Target, m-AAA protease-interacting protein 1 (mitochondrial, from Ditrysia; possibly a single domain): MTKIDFSVLRSVWDPSFTEKDFKFGTKQAISRVTQVISDGKYEQLNGLLTKPARLSLLRELERNWNNRHRALLALKHEDIQISSPRKVYFIRIADKKFCDVDMSFLALKWVPINAVDSLIFTEILARFHREYTPHCIPEWTIAYFKITRFEVLRR

Starting minibinder, 69 residues: MIIIIMIRLELEREVLKAAKSGDLDKLVEIVRRFAKKADDDDDNDDFADLLIFLFRAFVEQYKRRQRKR

The two are predicted to dock like this:
């Protein structure tokens, strides 16, 4: 389903687009956002997320994530095992055009907790947003970011 | 196409076996191996859904075992 939409994006809007490069870039973005959260350097989310997504994420972290769990959110690129496109949106508003891509991620990493290795299982849903209006900066920004599952499994 | 069906059946069998033994190391190995195979196939989105589903089921079973310890 999304394969057809990516083919349309490449054929009609962006000849340089490939799904492989896109997936790689989304994993780098997820890794970066989770590192920023883990480090508590929230000003560095500016430019990575849209303002509504950043504010929503910060509210979620404040309400539901203590500092210990935030520290466990950091993901390296190699921790992300699955990156799956869920839906592609082509959006036209007046003379502007946008592409949004919903991505689902599953990540696994081993972390020592109290001298016992634990497997951290993290699922993330994120929407990647790019304006394709002519002369716009070619940049994907996260318009939605949610940690949809977080499990700590002791060995 | 036949290869895809065989990979899905192998995945289901291996996840079930790891679930019976409660082996997290085996589960991680299964996920990494089959995620790589999914990247090699044009239908990887459907296969990724199956892998995520089976992994979630395993995790829920594993958590129940840990509560009983």
């Amino acid at each position: 389903m999304t394969k057809i939409d990516f083919s349309v994006l490449r054929s009609v809007w962006d000849p340089s687009f490939t799904e492989k490069d896109f997936k790689f870039g989304t994993k780098q973005a997820i890794s970066r956002v989770t590192q920023v959260i883990s480090d508590g350097k929230y000003e560095q989310l500016n430019g990575l997320l849209t303002k509504p997504a950043r504010l929503s994420l910060l509210r979620e972290l404040e309400r539901n994530w203590n500092n210990r769990h935030r520290a466990l959110l950091a993901l390296k690129h190699e921790d992300i095992q699955i990156s799956s496109p869920r839906k592609v949106y082509f959006i036209r508003i007046a003379d502007k055009k946008f592409c949004d891509v919903d991505m689902s991620f599953l990540a696994l990493k081993w972390v020592p907790i109290n001298a016992v290795d634990s497997l951290i299982f993290t699922e993330i849903l994120a929407r990647f947003h790019r304006e394709y209006t002519p002369h716009c900066i070619p940049e994907w920004t996260i318009a939605y970011f949610k940690i949809t599952r977080f499990e700590v499994l002791r060995r | 196409m036949i290869i895809i069906i065989m990979i899905r059946l192998e995945l289901e069998r291996e996840v079930l076996k790891a679930a019976k033994s409660g082996d997290l190391d085996k589960l991680v190995e299964i996920v990494r191996r089959f995620a790589k195979k999914a990247d090699d196939d044009d239908d990887n989105d459907d296969f990724a859904d199956l892998l995520i589903f089976l992994f979630r089921a395993f995790v829920e079973q594993y958590k129940r075992r840990q509560r009983k310890r």

The site is mostly a face of the target's β-strands. I82, L106, L108, W110, L119, F121 and L153 form a hydrophobic patch, bordered by charged residues such as R86, E123, R149, E151 and R155. The binder covers it with its second and third helices.

All structures and effects on binding here come from computer prediction, and none from laboratory tests. Each candidate is built on, and compared with, the best design so far, called the baseline. Substituted residues are the binder's, and the partners they contact are the target's.

The first candidate is V59Q, at a third-helix valine that rests on F121, E151 and L153. In silico, V59Q should lower affinity for the target. Glutamine keeps E151 and L153 but loses F121, probably because a polar amide makes a poor partner for that ring.

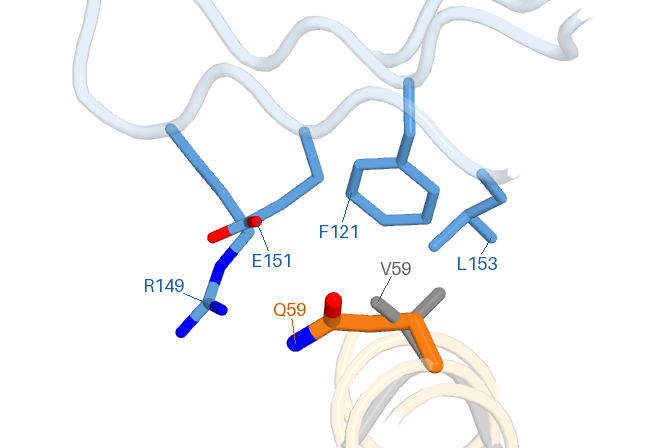
V59Q near target F121, E151 and L153, with the old side chain gray, the new one orange and target residues blue. Each close-up shows one of several predicted models, with close polar atoms joined by dashes; the text follows the consensus of the predictions, so the two can differ.

Next is V28D+K37I+K63I. V28 lies against W110 and L119, K37 has no steady partner, and K63 touches L153 and forms a salt bridge with E151. With these applied, binding is presumably maintained, and the baseline stays. D28 trades L119 for a hydrogen bond to W110. I63 still packs against E151 and L153, which hints that the salt bridge is dispensable.

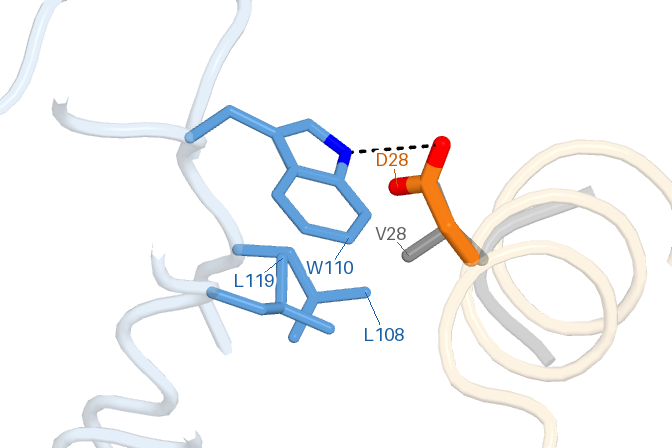
V28D beside target L108, W110 and L119.

D25Y replaces a second-helix aspartate paired with R155. Introducing it is predicted to leave affinity about the same, so it is not kept. Tyrosine lies against W110 and R155 and hydrogen-bonds to D117 and R155, perhaps just repaying the lost ion pair.

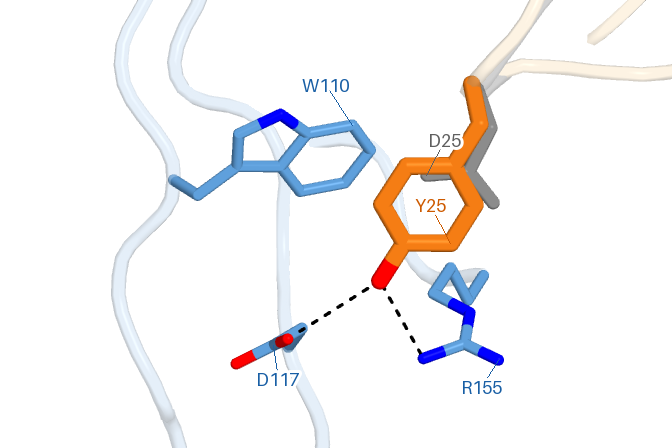
D25Y with target W110, D117 and R155.

In L24N+A35V+R69K, the leucine sits against W110, L119 and L153, while A35 only grazes Q81 and I82, and R69 grazes R155. In silico, this set should lower affinity sharply. N24 keeps L153 and bonds to the R154 backbone but leaves W110 and L119. V35 meets Q81, and K69 has no steady partner. Lost hydrophobic cover at 24 is the likeliest cause, though it is not isolated.

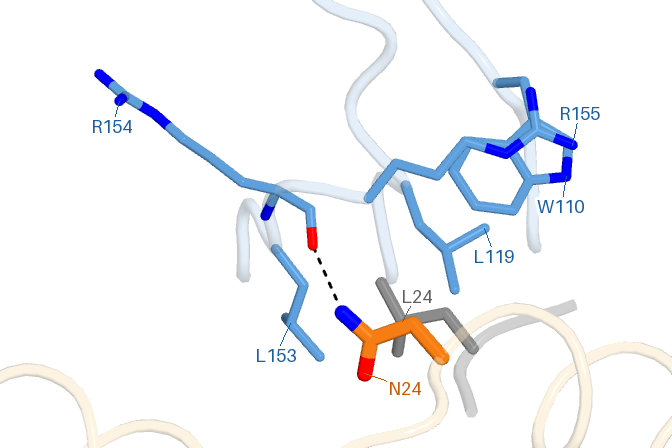
L24N among target W110, L119, L153 and R154.

Y62W enlarges a third-helix ring that packs against L153 and hydrogen-bonds to the R154 backbone. With Y62W applied, binding is presumably reduced. Tryptophan keeps both interactions and adds R155, so the contacts do not explain the drop.

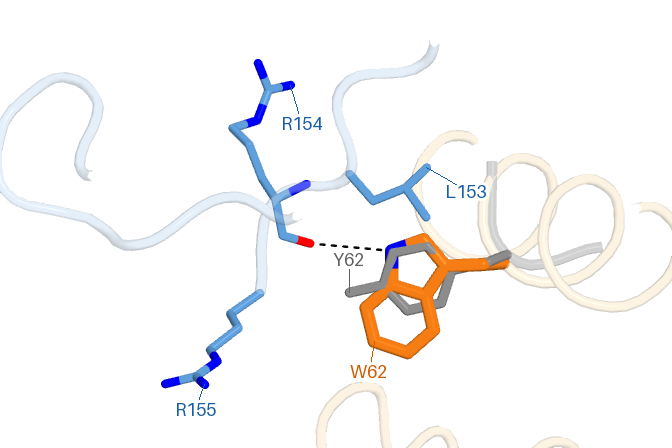
Y62W next to target L153, R154 and R155.

D42I changes an aspartate at the end of the second helix that only brushes K3. Introducing it raises predicted affinity, and it becomes the baseline. Isoleucine has no steady target contact, but binder D43 now pairs with K3, binder V28 reaches L108 and binder R32 meets Q81. The benefit may be indirect, with a less crowded acidic stretch letting the binder settle differently.

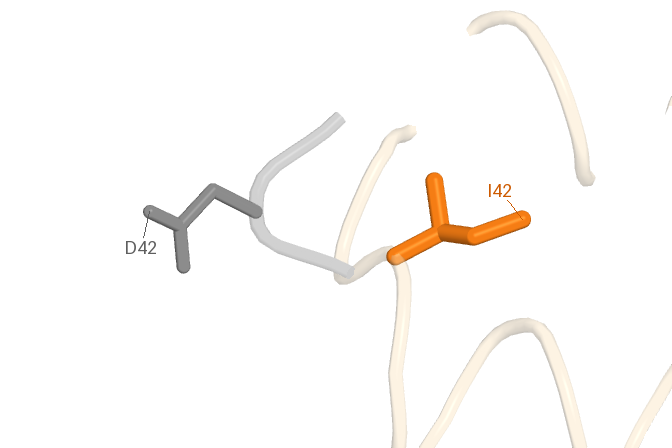
D42I, with the old binder laid onto the new pose and no target residue close enough to draw.

R56Q+E60Q+Y62N alters two third-helix salt bridges, R56 to E123 and E60 to R149, along with the tyrosine on L153. In silico, it should lower affinity a great deal. Q56 only leans on R149, Q60 has no steady partner, and N62 hardly reaches L153. Both ion pairs and the ring's packing vanish together, so the blame cannot be divided.

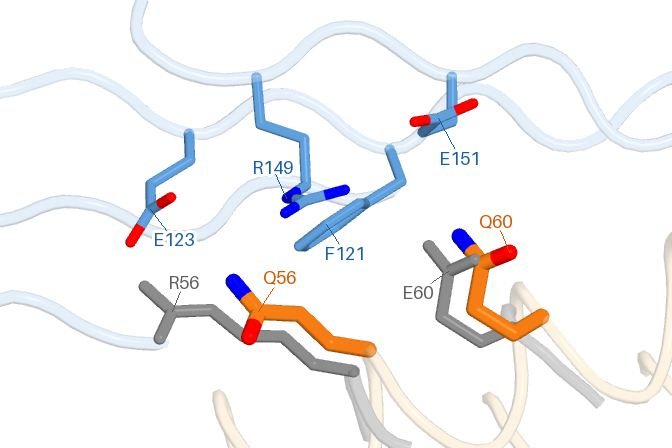
R56Q and E60Q facing target F121, E123, R149 and E151.

L24S+D49E+R56I changes the leucine on W110, L119 and L153, the aspartate paired with R86, and the arginine paired with E123. With these applied, binding is presumably much reduced. The model cannot place this binder with confidence, so new contacts cannot be read. Removing a hydrophobic anchor and a salt bridge at once may be too much.

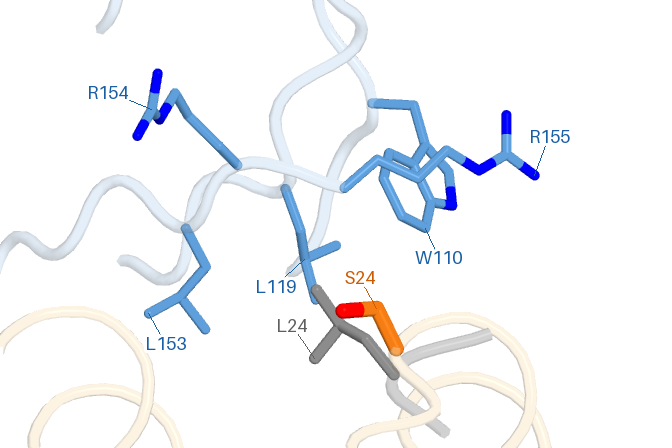
L24S with target W110, L119 and L153.

In V28D+E60L+K63L, the valine touches L108, W110 and L119, while E60 pairs with R149 and K63 with E151. Introducing the three should keep affinity roughly level, and the baseline stands. D28 again bonds to W110, L60 has no steady contact, and L63 lies on E151 and L153. Neither salt bridge looks essential.

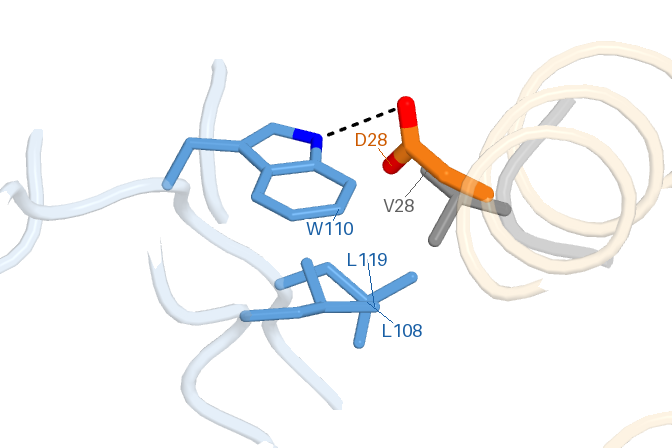
V28D near target L108, W110 and L119.

V28A+D39E+K63R revisits that valine and lysine, and adds an aspartate that skims K23. In silico, it should lower affinity. A28 retains only L119, E39 pairs with target K27, and R63 keeps the E151 bridge and the L153 contact. Losing touch with W110, which valine and aspartate both reach, could be the cost.

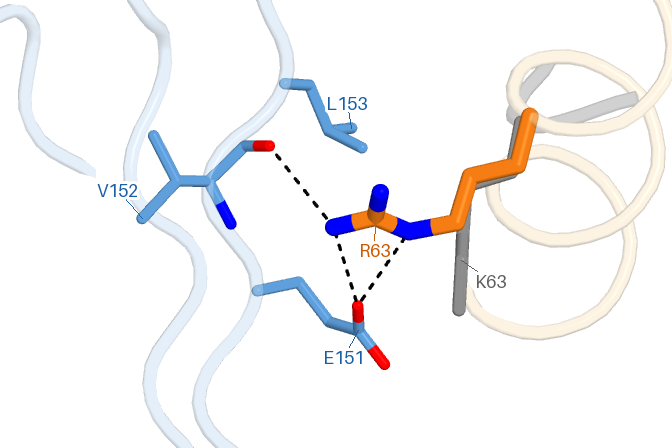
K63R alongside target E151, V152 and L153.

V31P+Y62L+Q66A changes a valine on Q81 and L108, plus the two residues that hydrogen-bond to the R154 backbone. With these applied, binding is presumably far weaker. P31 keeps only Q81, L62 scarcely meets L153, and A66 has no steady partner. Both backbone bonds are gone, and a proline may also distort the second helix.

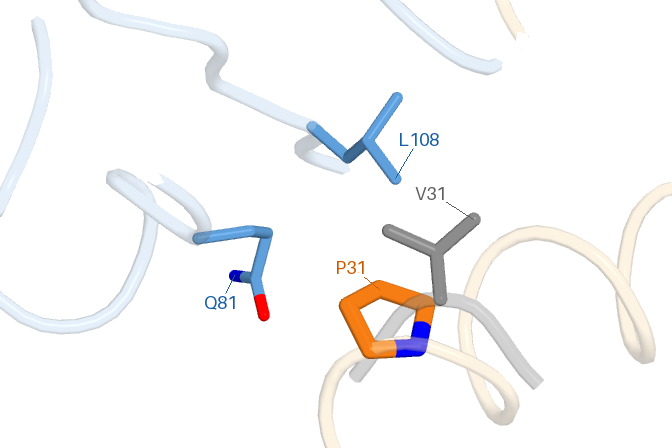
V31P with target Q81 and L108.

V28T+D49E+E60Q takes on the valine against L108, W110 and L119 and the two acids paired with R86 and R149. Introducing it lowers predicted affinity. T28 keeps all three partners and E49 still bridges to R86, while Q60 drifts from R149. Since that bridge was lost harmlessly in the E60L candidate, the contacts offer no clear explanation.

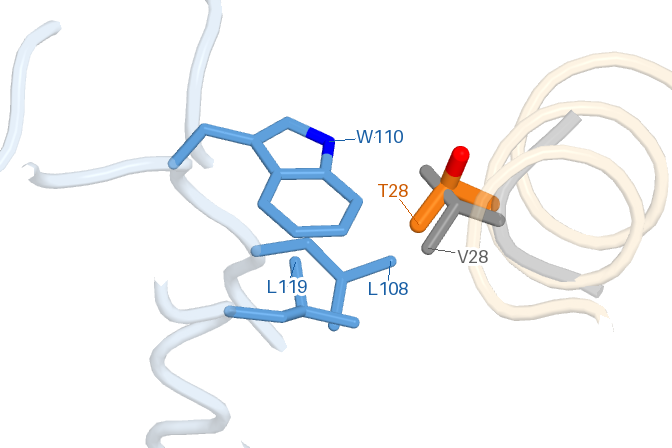
V28T against target L108, W110 and L119.

F34Y adds a hydroxyl to a second-helix ring with no steady target contact. In silico, it should not appreciably alter affinity. Tyrosine finds no partner either, and it is not carried forward.

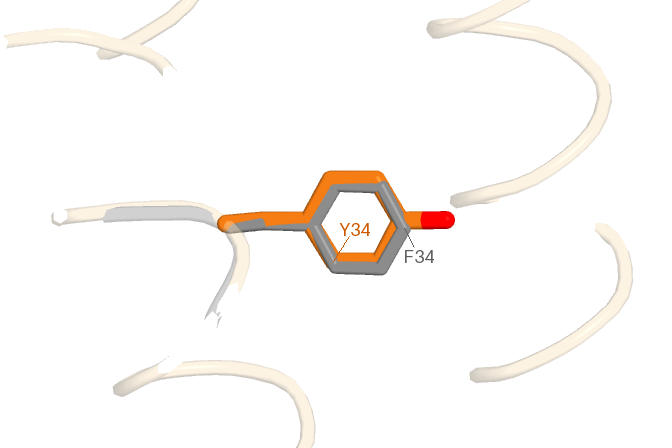
F34Y, with no target residue near enough to show.

M6R sits in the first helix, where methionine has no lasting contact with the target. With M6R applied, binding is presumably maintained. Arginine stays out of the interface too, and the baseline is unchanged.

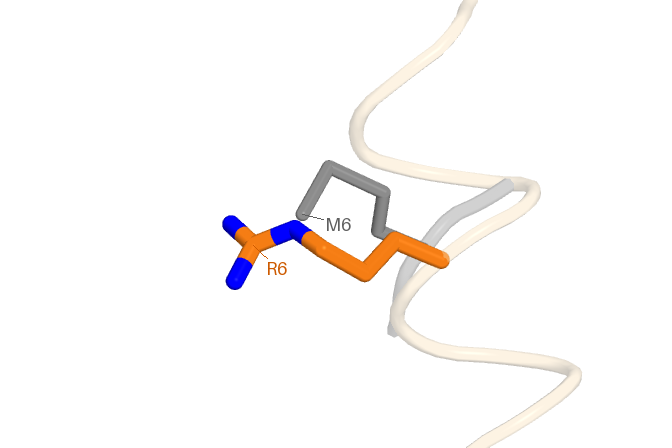
M6R, with no target residue in drawing range.

In D45N+I52L+K63L, D45 hydrogen-bonds to T2 close to the like-charged E19, I52 rests on I82 and L106, and K63 pairs with E151. Introducing these is expected to lower affinity. N45 bonds to T2, E19 and K23 and touches P85, and both leucines keep their predecessors' packing partners. However, binder V28 and F55 both lose L108, so a shift over the hydrophobic patch may outweigh the added hydrogen bonds.

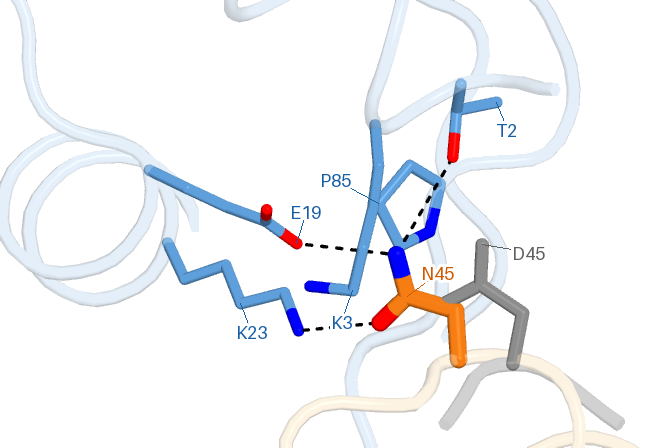
D45N among target T2, E19, K23 and P85.

L24M+D45E+R56I alters the leucine on W110, L119 and L153, the aspartate on T2, and the arginine on E123. In silico, it should lower affinity. E45 gains contact with T2 and I56 packs against F121 and R149, but M24 misses L153 and the E123 bridge is gone. Either loss could be responsible.

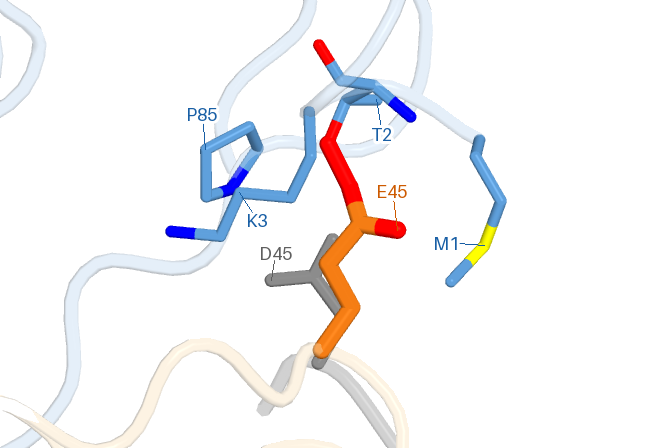
D45E beside target M1, T2, K3 and P85.

L24V+R32E+R56K changes the same leucine and arginine, plus R32, which leans on Q81. With these applied, binding is presumably greatly reduced. V24 keeps all three partners and K56 still pairs with E123, but E32 slips off Q81 and binder D43 loses K3. The contacts explain this only partly; shorter side chains at 24 and 56 may fit less snugly.

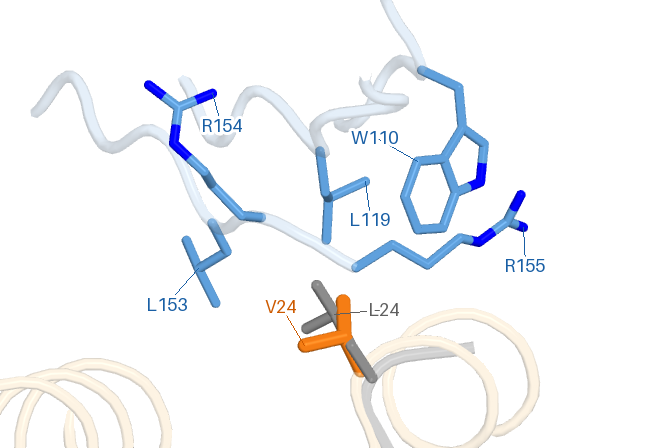
L24V facing target W110, L119 and L153.

V28D by itself replaces the valine on L108, W110 and L119. Introducing it should keep affinity about where it is, so the valine stays. Aspartate gives up both leucines but packs against and hydrogen-bonds to W110, apparently an even exchange.

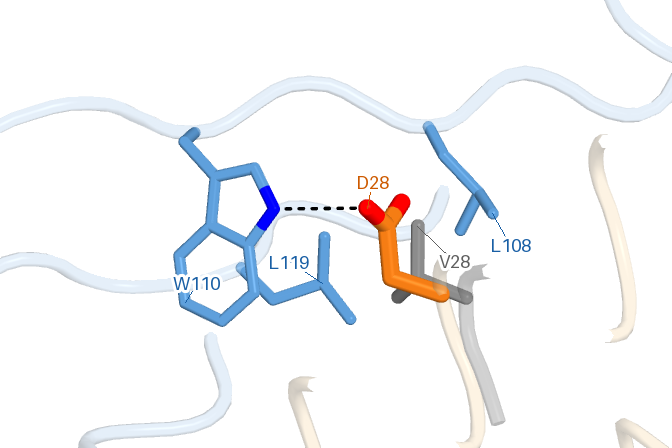
The single substitution V28D with target L108, W110 and L119.

In L27V+F55L+K63I, L27 has no steady target contact, F55 sits on L108 and F121, and K63 touches L153 and pairs with E151. In silico, this combination should raise affinity substantially, and it becomes the baseline. V27 stays off the target, L55 reaches L106 as well as L108 and F121, and I63 packs against E151 and L153. Binder Y62 also gains packing on R154, and binder Q66 bonds to the V152 backbone. Smaller side chains at 27 and 55 may let the helices seat better, but no substitution here is tested alone.

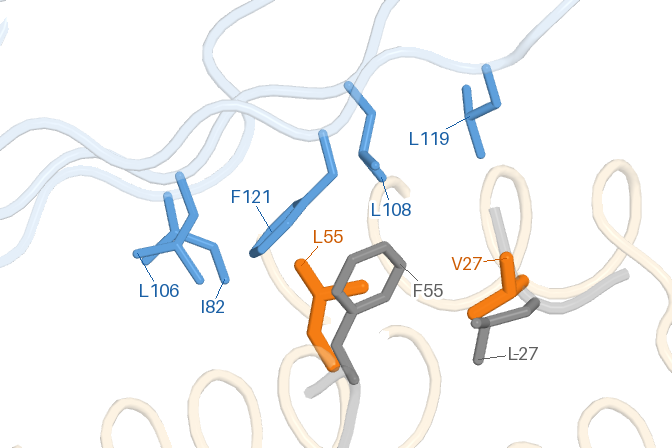
F55L and L27V with target I82, L106, L108, L119 and F121.

The best design overall is therefore L27V+D42I+F55L+K63I. It is predicted to bind far better than the start, with a confidently modelled interface.

Final sequence: MIIIIMIRLELEREVLKAAKSGDLDKVVEIVRRFAKKADDDIDNDDFADLLIFLLRAFVEQYIRRQRKR

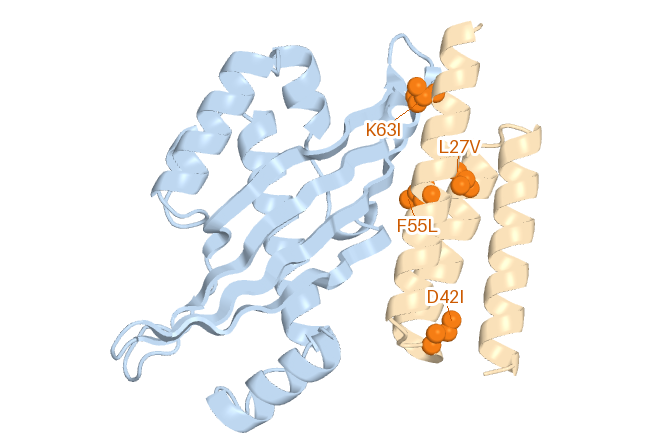
The final complex, target in pale blue and binder in pale orange, with side chains that differ from the start as orange spheres.

For this target, the predictions favor continuous aliphatic cover of the hydrophobic patch. That means binder L24 on W110, L119 and L153, V31 on L108, L51 and I52 on I82, L55 on L106, L108 and F121, and V59 on F121 and L153. Position 28 takes valine or an aspartate that bonds to W110, and position 63 can be hydrophobic.

At the rim, they favor keeping binder Y62 and Q66 on the target's backbone around R154, R56 paired with E123, and D49 paired with R86. The salt bridges from positions 25, 60 and 63 look negotiable, and isoleucine is preferred to aspartate at 42.

The predictions argue against glutamine at 59, tryptophan at 62 and, less directly, proline at 31. Every candidate that replaces L24 or R56 also fares worse, though always alongside other substitutions. Extra contacts alone are no guarantee of better predicted binding.